User: The target is bacterial molybdopterin-guanine dinucleotide biosynthesis protein B: MIKEARVIPVITIVGWSGSGKTTLLEKLIPELGRRGYRVATVKHHGGGFEMDREGKDTWRHRKAGAVCTVLSSPEQLALVRDMDHDASLDEIRLGFVHDADIILAEGFKSERMPKIEVFRGSPGMEPIFAASDELVAMVSDRPCETTAPCLGLDDIADLADLIESRFLAE

The starting nanobody, numbered sequentially like the target: QVQLQESGGGLVQPGGSLRLSCAASGSVSKIREYGWYRQPPGKQREWVATILSSGKTLYADSVKGRFAISRDNAKNTVYLQMNDLKPEDTAVYYCNAYLVLRASWGQGTQVTVSS

Predicted complex (target, then binder):
Amino acid sequence: MIKEARVIPVITIVGWSGSGKTTLLEKLIPELGRRGYRVATVKHHGGGFEMDREGKDTWRHRKAGAVCTVLSSPEQLALVRDMDHDASLDEIRLGFVHDADIILAEGFKSERMPKIEVFRGSPGMEPIFAASDELVAMVSDRPCETTAPCLGLDDIADLADLIESRFLAE
Amino acid sequence: QVQLQESGGGLVQPGGSLRLSCAASGSVSKIREYGWYRQPPGKQREWVATILSSGKTLYADSVKGRFAISRDNAKNTVYLQMNDLKPEDTAVYYCNAYLVLRASWGQGTQVTVSS
Repeated sequence: MIKEARVIPVITIVGWSGSGKTTLLEKLIPELGRRGYRVATVKHHGGGFEMDREGKDTWRHRKAGAVCTVLSSPEQLALVRDMDHDASLDEIRLGFVHDADIILAEGFKSERMPKIEVFRGSPGMEPIFAASDELVAMVSDRPCETTAPCLGLDDIADLADLIESRFLAE
Repeated sequence: QVQLQESGGGLVQPGGSLRLSCAASGSVSKIREYGWYRQPPGKQREWVATILSSGKTLYADSVKGRFAISRDNAKNTVYLQMNDLKPEDTAVYYCNAYLVLRASWGQGTQVTVSS
């Protein structure tokens, strides 16, 4: 294979609702950025969403029927487009994410991708992916029975070391 | 293909020490990290320690300060020095090696800590 046409590595951040996935991302993104990596994120939302503010010009364009709106400035670009299907992570990675060294995807737990699970212990709850061969690490407030490293919720530097070693070093 | 063979297990009294070895063969130049895991009787396998390609080491809380992972790249061997052993450390110990996304696993070596 010719260099495997290199795709940006993707790691999904998974776990129960309220486990702290977004909180982990808020810590991990700046740590990887400090190391010089450009981080992109993807989040799956199962229902409709509105990222544009009601009443803004682009919101009005979309309500009038535009199938794609682009808001451009000297520093930022935002794009909202209609889709006729639920895009896969591979489609998103290959078609929509550019100029990044890594994608951290919140959710997408059914995709066959490397996973970091965030788990906060509660009575009656178990980690979802502790036995998965796709698990890169468990990030938890307690020890977990798993065949991947199990790191604490604040062990962000160690988690970034692991990610760098497996996905980013060459 | 990487093949891994653990050795150095045995019976030891509480407070004792053991040094486990894991010899790697095959496509060893591509190994990015080694890990040690253990499976206590009647329980699932759990993580013990990892050594990254940078030499950075990571440890489960239950073994910090008592166990030390190290590697000898010339011999393609990873070690686990286990000190101050406790009955709770009784398990089959496995090493693994990651090349990129998938790990290769050894067959395990028994460590028994008993009076």

Every structure and effect on binding here is computed rather than measured.

In the binder's CDR1, E33 forms a salt bridge with target R166. What does E33Y do?

Model: Predicted affinity rises, and this mutant becomes the baseline. Y33 hydrogen-bonds to target R166 and rests against L162, S165 and R166, so the ring probably helps by adding packing while keeping a polar link.

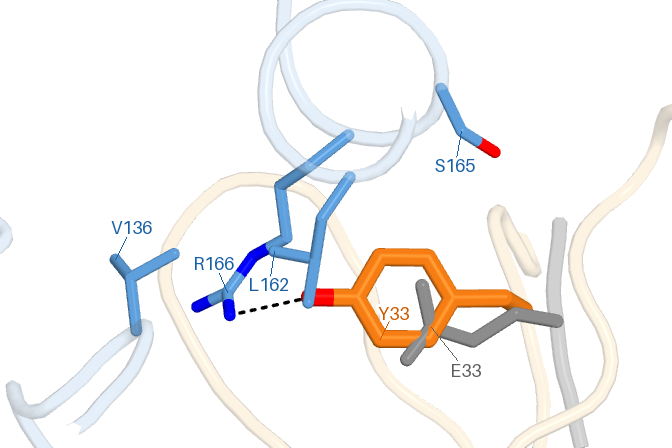
E33Y, with the old side chain gray, the new one orange and target V136, L162, S165 and R166 blue. Here and below, any dashes link polar atoms that lie close in one sampled model; a bond that most other predictions lack is treated as absent in the text.

User: Besides Y33's contacts, binder L52 touches target D161, L162 and S165, and binder L101 touches target P114. What about Y33Q, L52H and L101N together?

Model: The modelled interface deteriorates sharply, leaving no reliable binding pose. Making these packing residues more polar may be responsible, but no single change can be blamed.

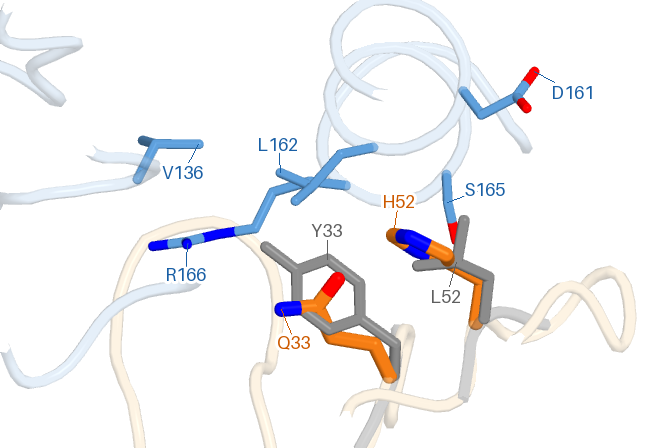
Y33Q and L52H overlaid on the baseline pose, near target V136, D161, L162, S165 and R166.

User: K56 in CDR2 forms salt bridges with target D158 and D161. How does K56R fare?

Model: It is predicted to be strongly deleterious, and the binder's placement becomes uncertain. The charge is preserved, so perhaps the broader guanidinium group fits the two aspartates poorly.

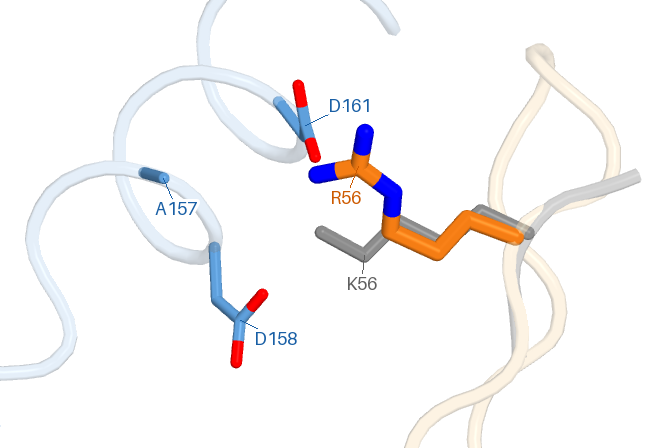
K56R overlaid on the baseline pose, near target A157, D158 and D161.

User: Y98 in CDR3 touches target R166 and hydrogen-bonds to the T147 backbone. And Y98W?

Model: The modelled interface improves, so W98 joins Y33 in the baseline. It still lies against target R166 but loses the hydrogen bond. A larger ring may suit arginine better, though the contacts alone do not explain the gain.

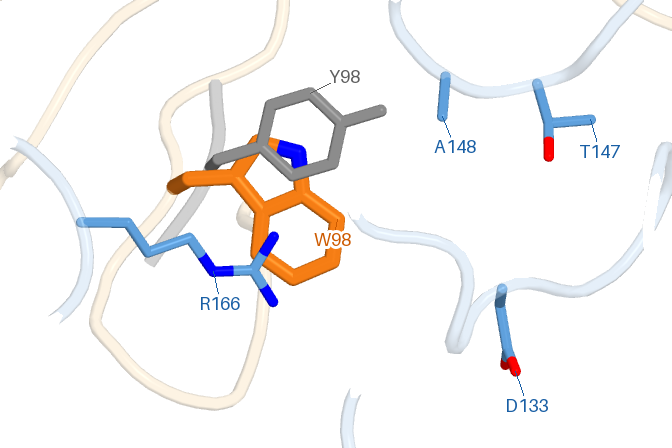
Y98W with target D133, T147, A148 and R166.

User: Binder R102 and A103 have no stable target contacts, unlike Y33. What happens with Y33E, R102E and A103V?

Model: Predicted affinity falls steeply. E33 regains its salt bridge to target R166 but lacks the ring's packing, while binder V100 and L101 lose contacts with target R166, F167 and P114. The combination may unsettle CDR3.

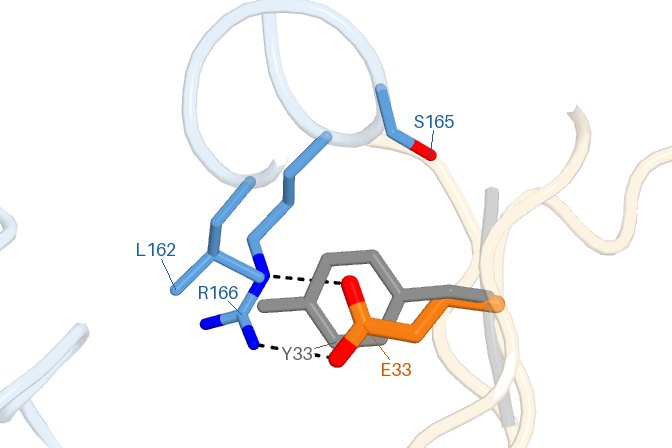
Y33E with target L162, S165 and R166.

User: Binder R32 hydrogen-bonds to target S165 and R166, and binder S53 to S165, on the helix that L52 covers. What of R32H, L52G and S53T?

Model: Together they are predicted to be highly deleterious. No dependable pose emerges, possibly because packing and hydrogen bonding on that helix are disturbed at once.

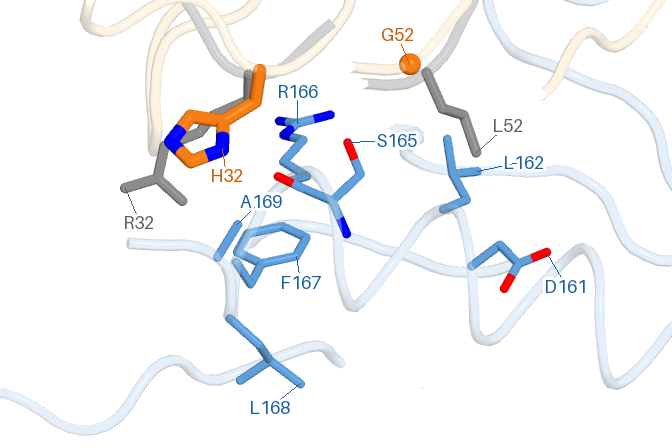
R32H and L52G overlaid on the baseline pose, near target D161, L162 and S165 to A169.

User: L58 in CDR2 leans on target D158. What does L58S do?

Model: The modelled interface deteriorates badly. S58 makes no lasting contact, and binder Y33 and S53 lose hydrogen bonds to target R166 and S165. Bulk here probably helps seat the binder.

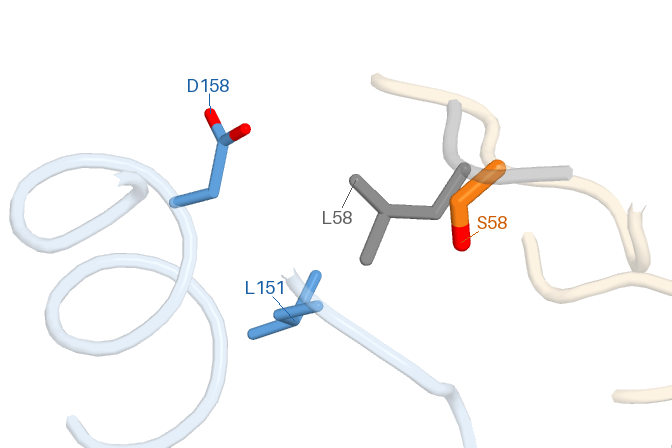
L58S with target L151 and D158.

User: Y33 still covers target L162, S165 and R166. How about Y33V?

Model: Predicted affinity falls. V33 touches target S165 and R166 but misses L162 and the hydrogen bond, likely because it is short and nonpolar. Binder V100 also loses its contacts.

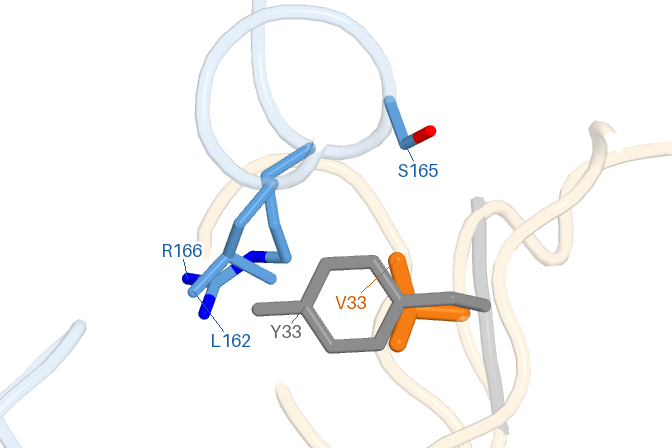
Y33V with target L162, S165 and R166.

User: And Y33V with S53N and L58N, which also replaces the partners of target S165 and D158?

Model: There is a large fall in predicted affinity, with no trustworthy pose. This exceeds the cost of Y33V alone, suggesting that one or both asparagines add harm.

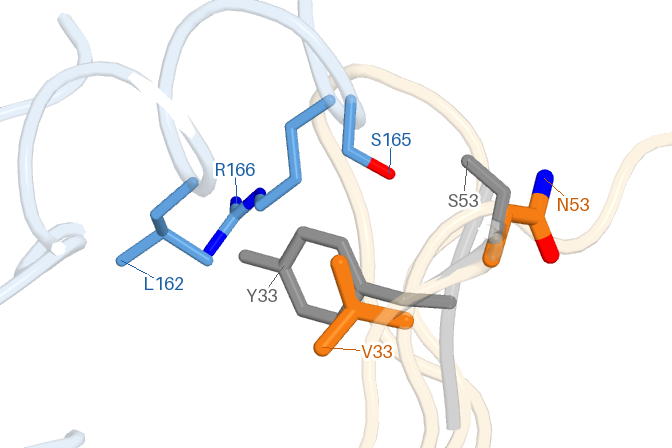
Y33V and S53N with target L162, S165 and R166.

User: What about L58F, replacing the leucine against target D158?

Model: It is predicted to be neutral, and the baseline keeps L58. F58 touches target L151 as well as D158, while binder S53 loses a hydrogen bond to target S165. The site seems to accept either large hydrophobic residue.

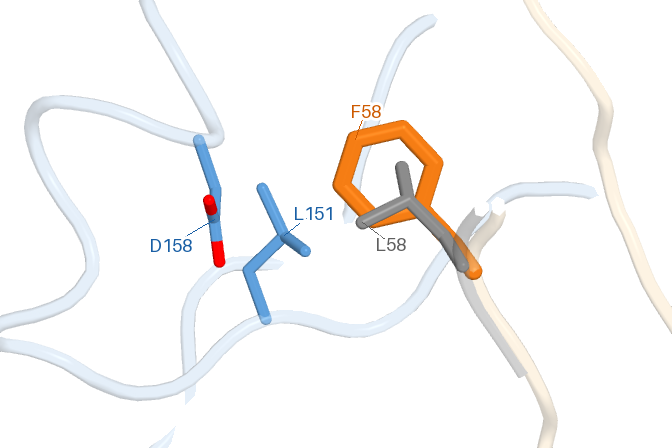
L58F with target L151 and D158.

User: L52 in CDR2 sits on target D161, L162 and S165. What follows from L52F?

Model: Predicted affinity falls sharply. F52 meets the same residues, but binder S53 loses a hydrogen bond to target S165, and binder L101 leaves target P114. With these neighbours, the ring may shift the fit.

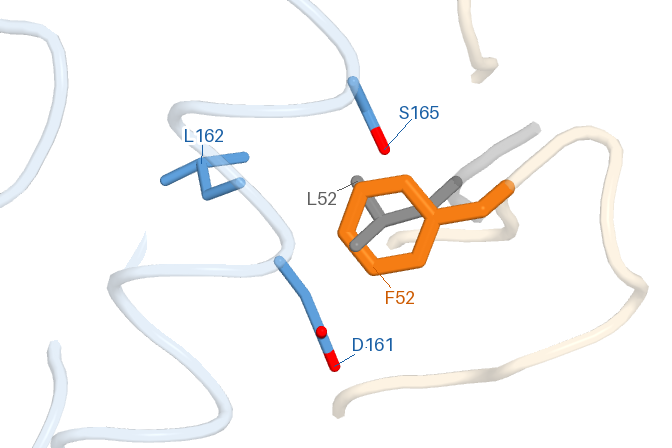
L52F with target D161, L162 and S165.

User: Binder V100 touches target F167 and bonds through its backbone to R166. Binder R32 holds target S165 and R166, and L58 meets target D158. What about R32G, L58Q and V100L?

Model: The modelled interface deteriorates severely, and the binder cannot be placed with confidence. Losing the arginine and the hydrophobic side chain at 58 could both matter, but the effects are inseparable.

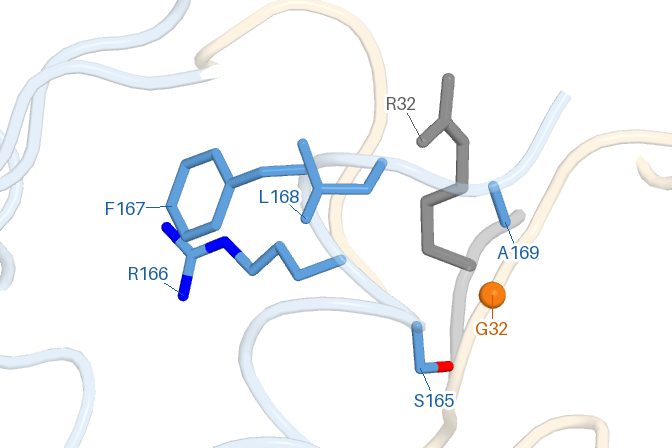
R32G overlaid on the baseline pose, near target S165 to A169.

User: And V100D alone, at the valine touching target F167?

Model: This change is predicted to be very deleterious. D100 keeps the backbone bond to target R166 but loses F167, and binder R32 sheds contacts too. A carboxylate is probably a poor partner for that nonpolar ring.

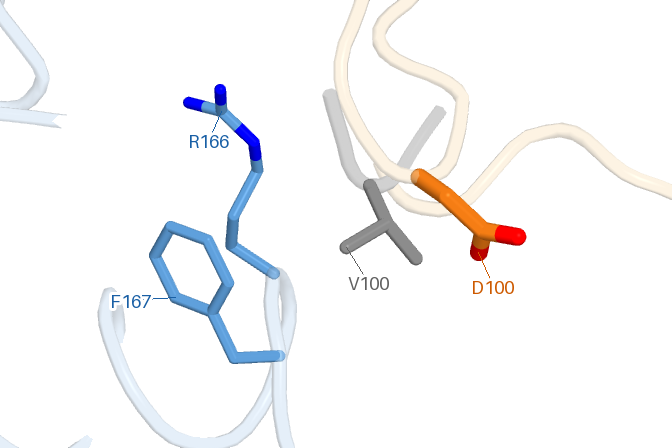
V100D with target R166 and F167.

User: What does Y33K do, replacing the tyrosine bonded to target R166?

Model: Predicted affinity falls a long way, and no pose is convincing. Repulsion between the lysine and target R166 is a plausible cause.

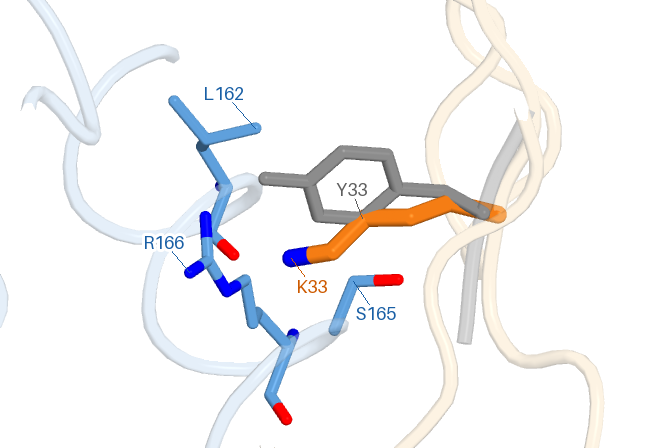
Y33K overlaid on the baseline pose, near target L162, S165 and R166.

User: Binder Y33 and L52 share target L162 and S165, while L101 touches target P114. How do Y33E, L52F and L101G fare together?

Model: The modelled interface improves, making this mutant the baseline. E33 forms a salt bridge with target R166 and a hydrogen bond with S165, F52 keeps the leucine's contacts, and G101 bonds backbone to backbone with target R166. Binder R32 now reaches the backbone of target L168. Since L52F alone is predicted to be deleterious, context matters: glycine's flexibility or removal of the tyrosine may accommodate the new ring, but neither is tested separately.

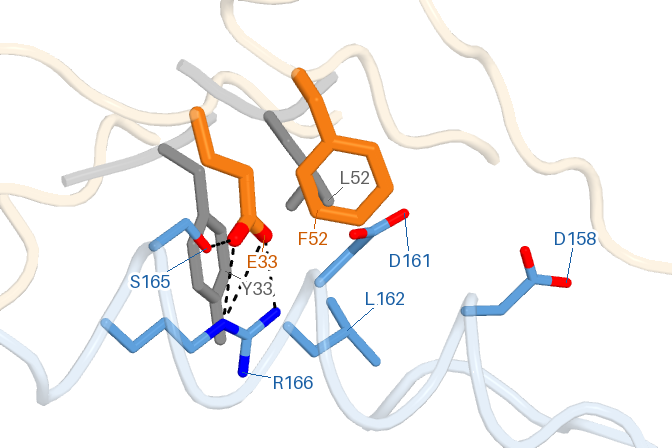
L52F and Y33E with target D158, D161, L162, S165 and R166.

User: V100 now lies against target F167 and L168. What about V100I?

Model: It is predicted to be neutral, so V100 stays. I100 only grazes target E164 to A169, and its extra carbon apparently adds nothing useful.

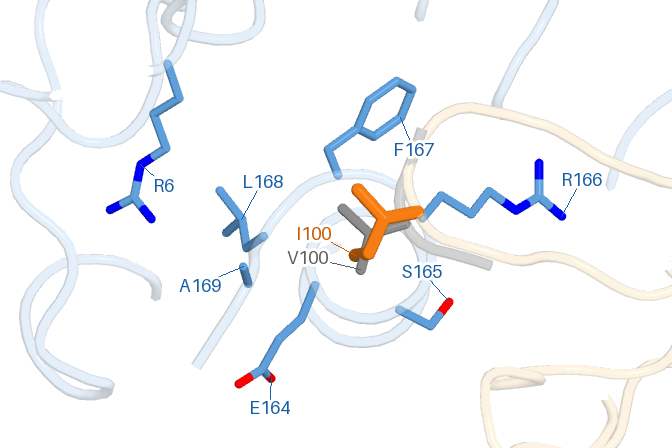
V100I with target R6 and E164 to A169.

User: Which design is best overall, and what does this target want?

Model: The best carries L52F, Y98W and L101G, with E33 as at the start. Its modelled interface is confident, and its predicted affinity is far above the starting design's: QVQLQESGGGLVQPGGSLRLSCAASGSVSKIREYGWYRQPPGKQREWVATIFSSGKTLYADSVKGRFAISRDNAKNTVYLQMNDLKPEDTAVYYCNAWLVGRASWGQGTQVTVSS

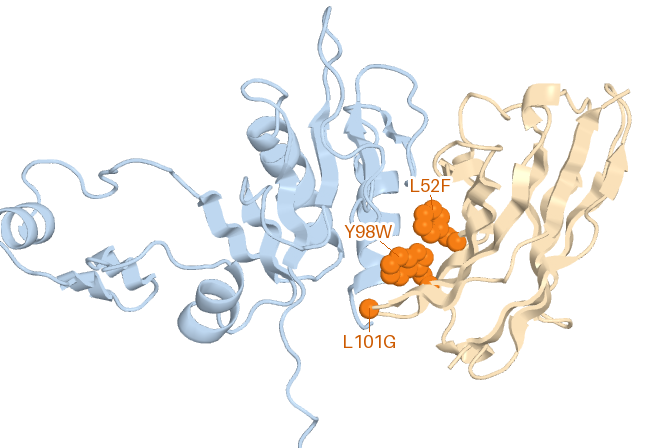
The final complex, with the target pale blue, the binder pale orange and side chains that differ from the start as orange spheres.

The predictions favor a binder that grips the target helix from D158 to F167, especially R166. On the binder, that means lysine at 56 for the target's aspartates, a large hydrophobic residue at 58, tryptophan at 98 against target R166, and valine or isoleucine at 100 near target F167. Binder R32 and framework W47 add hydrogen bonds to the target backbone, though neither is tested alone.

Binder positions 33, 52 and 101 are best chosen together: tyrosine works with two leucines, but glutamate, phenylalanine and glycine, respectively, are predicted to do better. The predictions disfavor lysine or valine at 33, arginine at 56, serine at 58, aspartate at 100, and phenylalanine at 52 without its accompanying changes.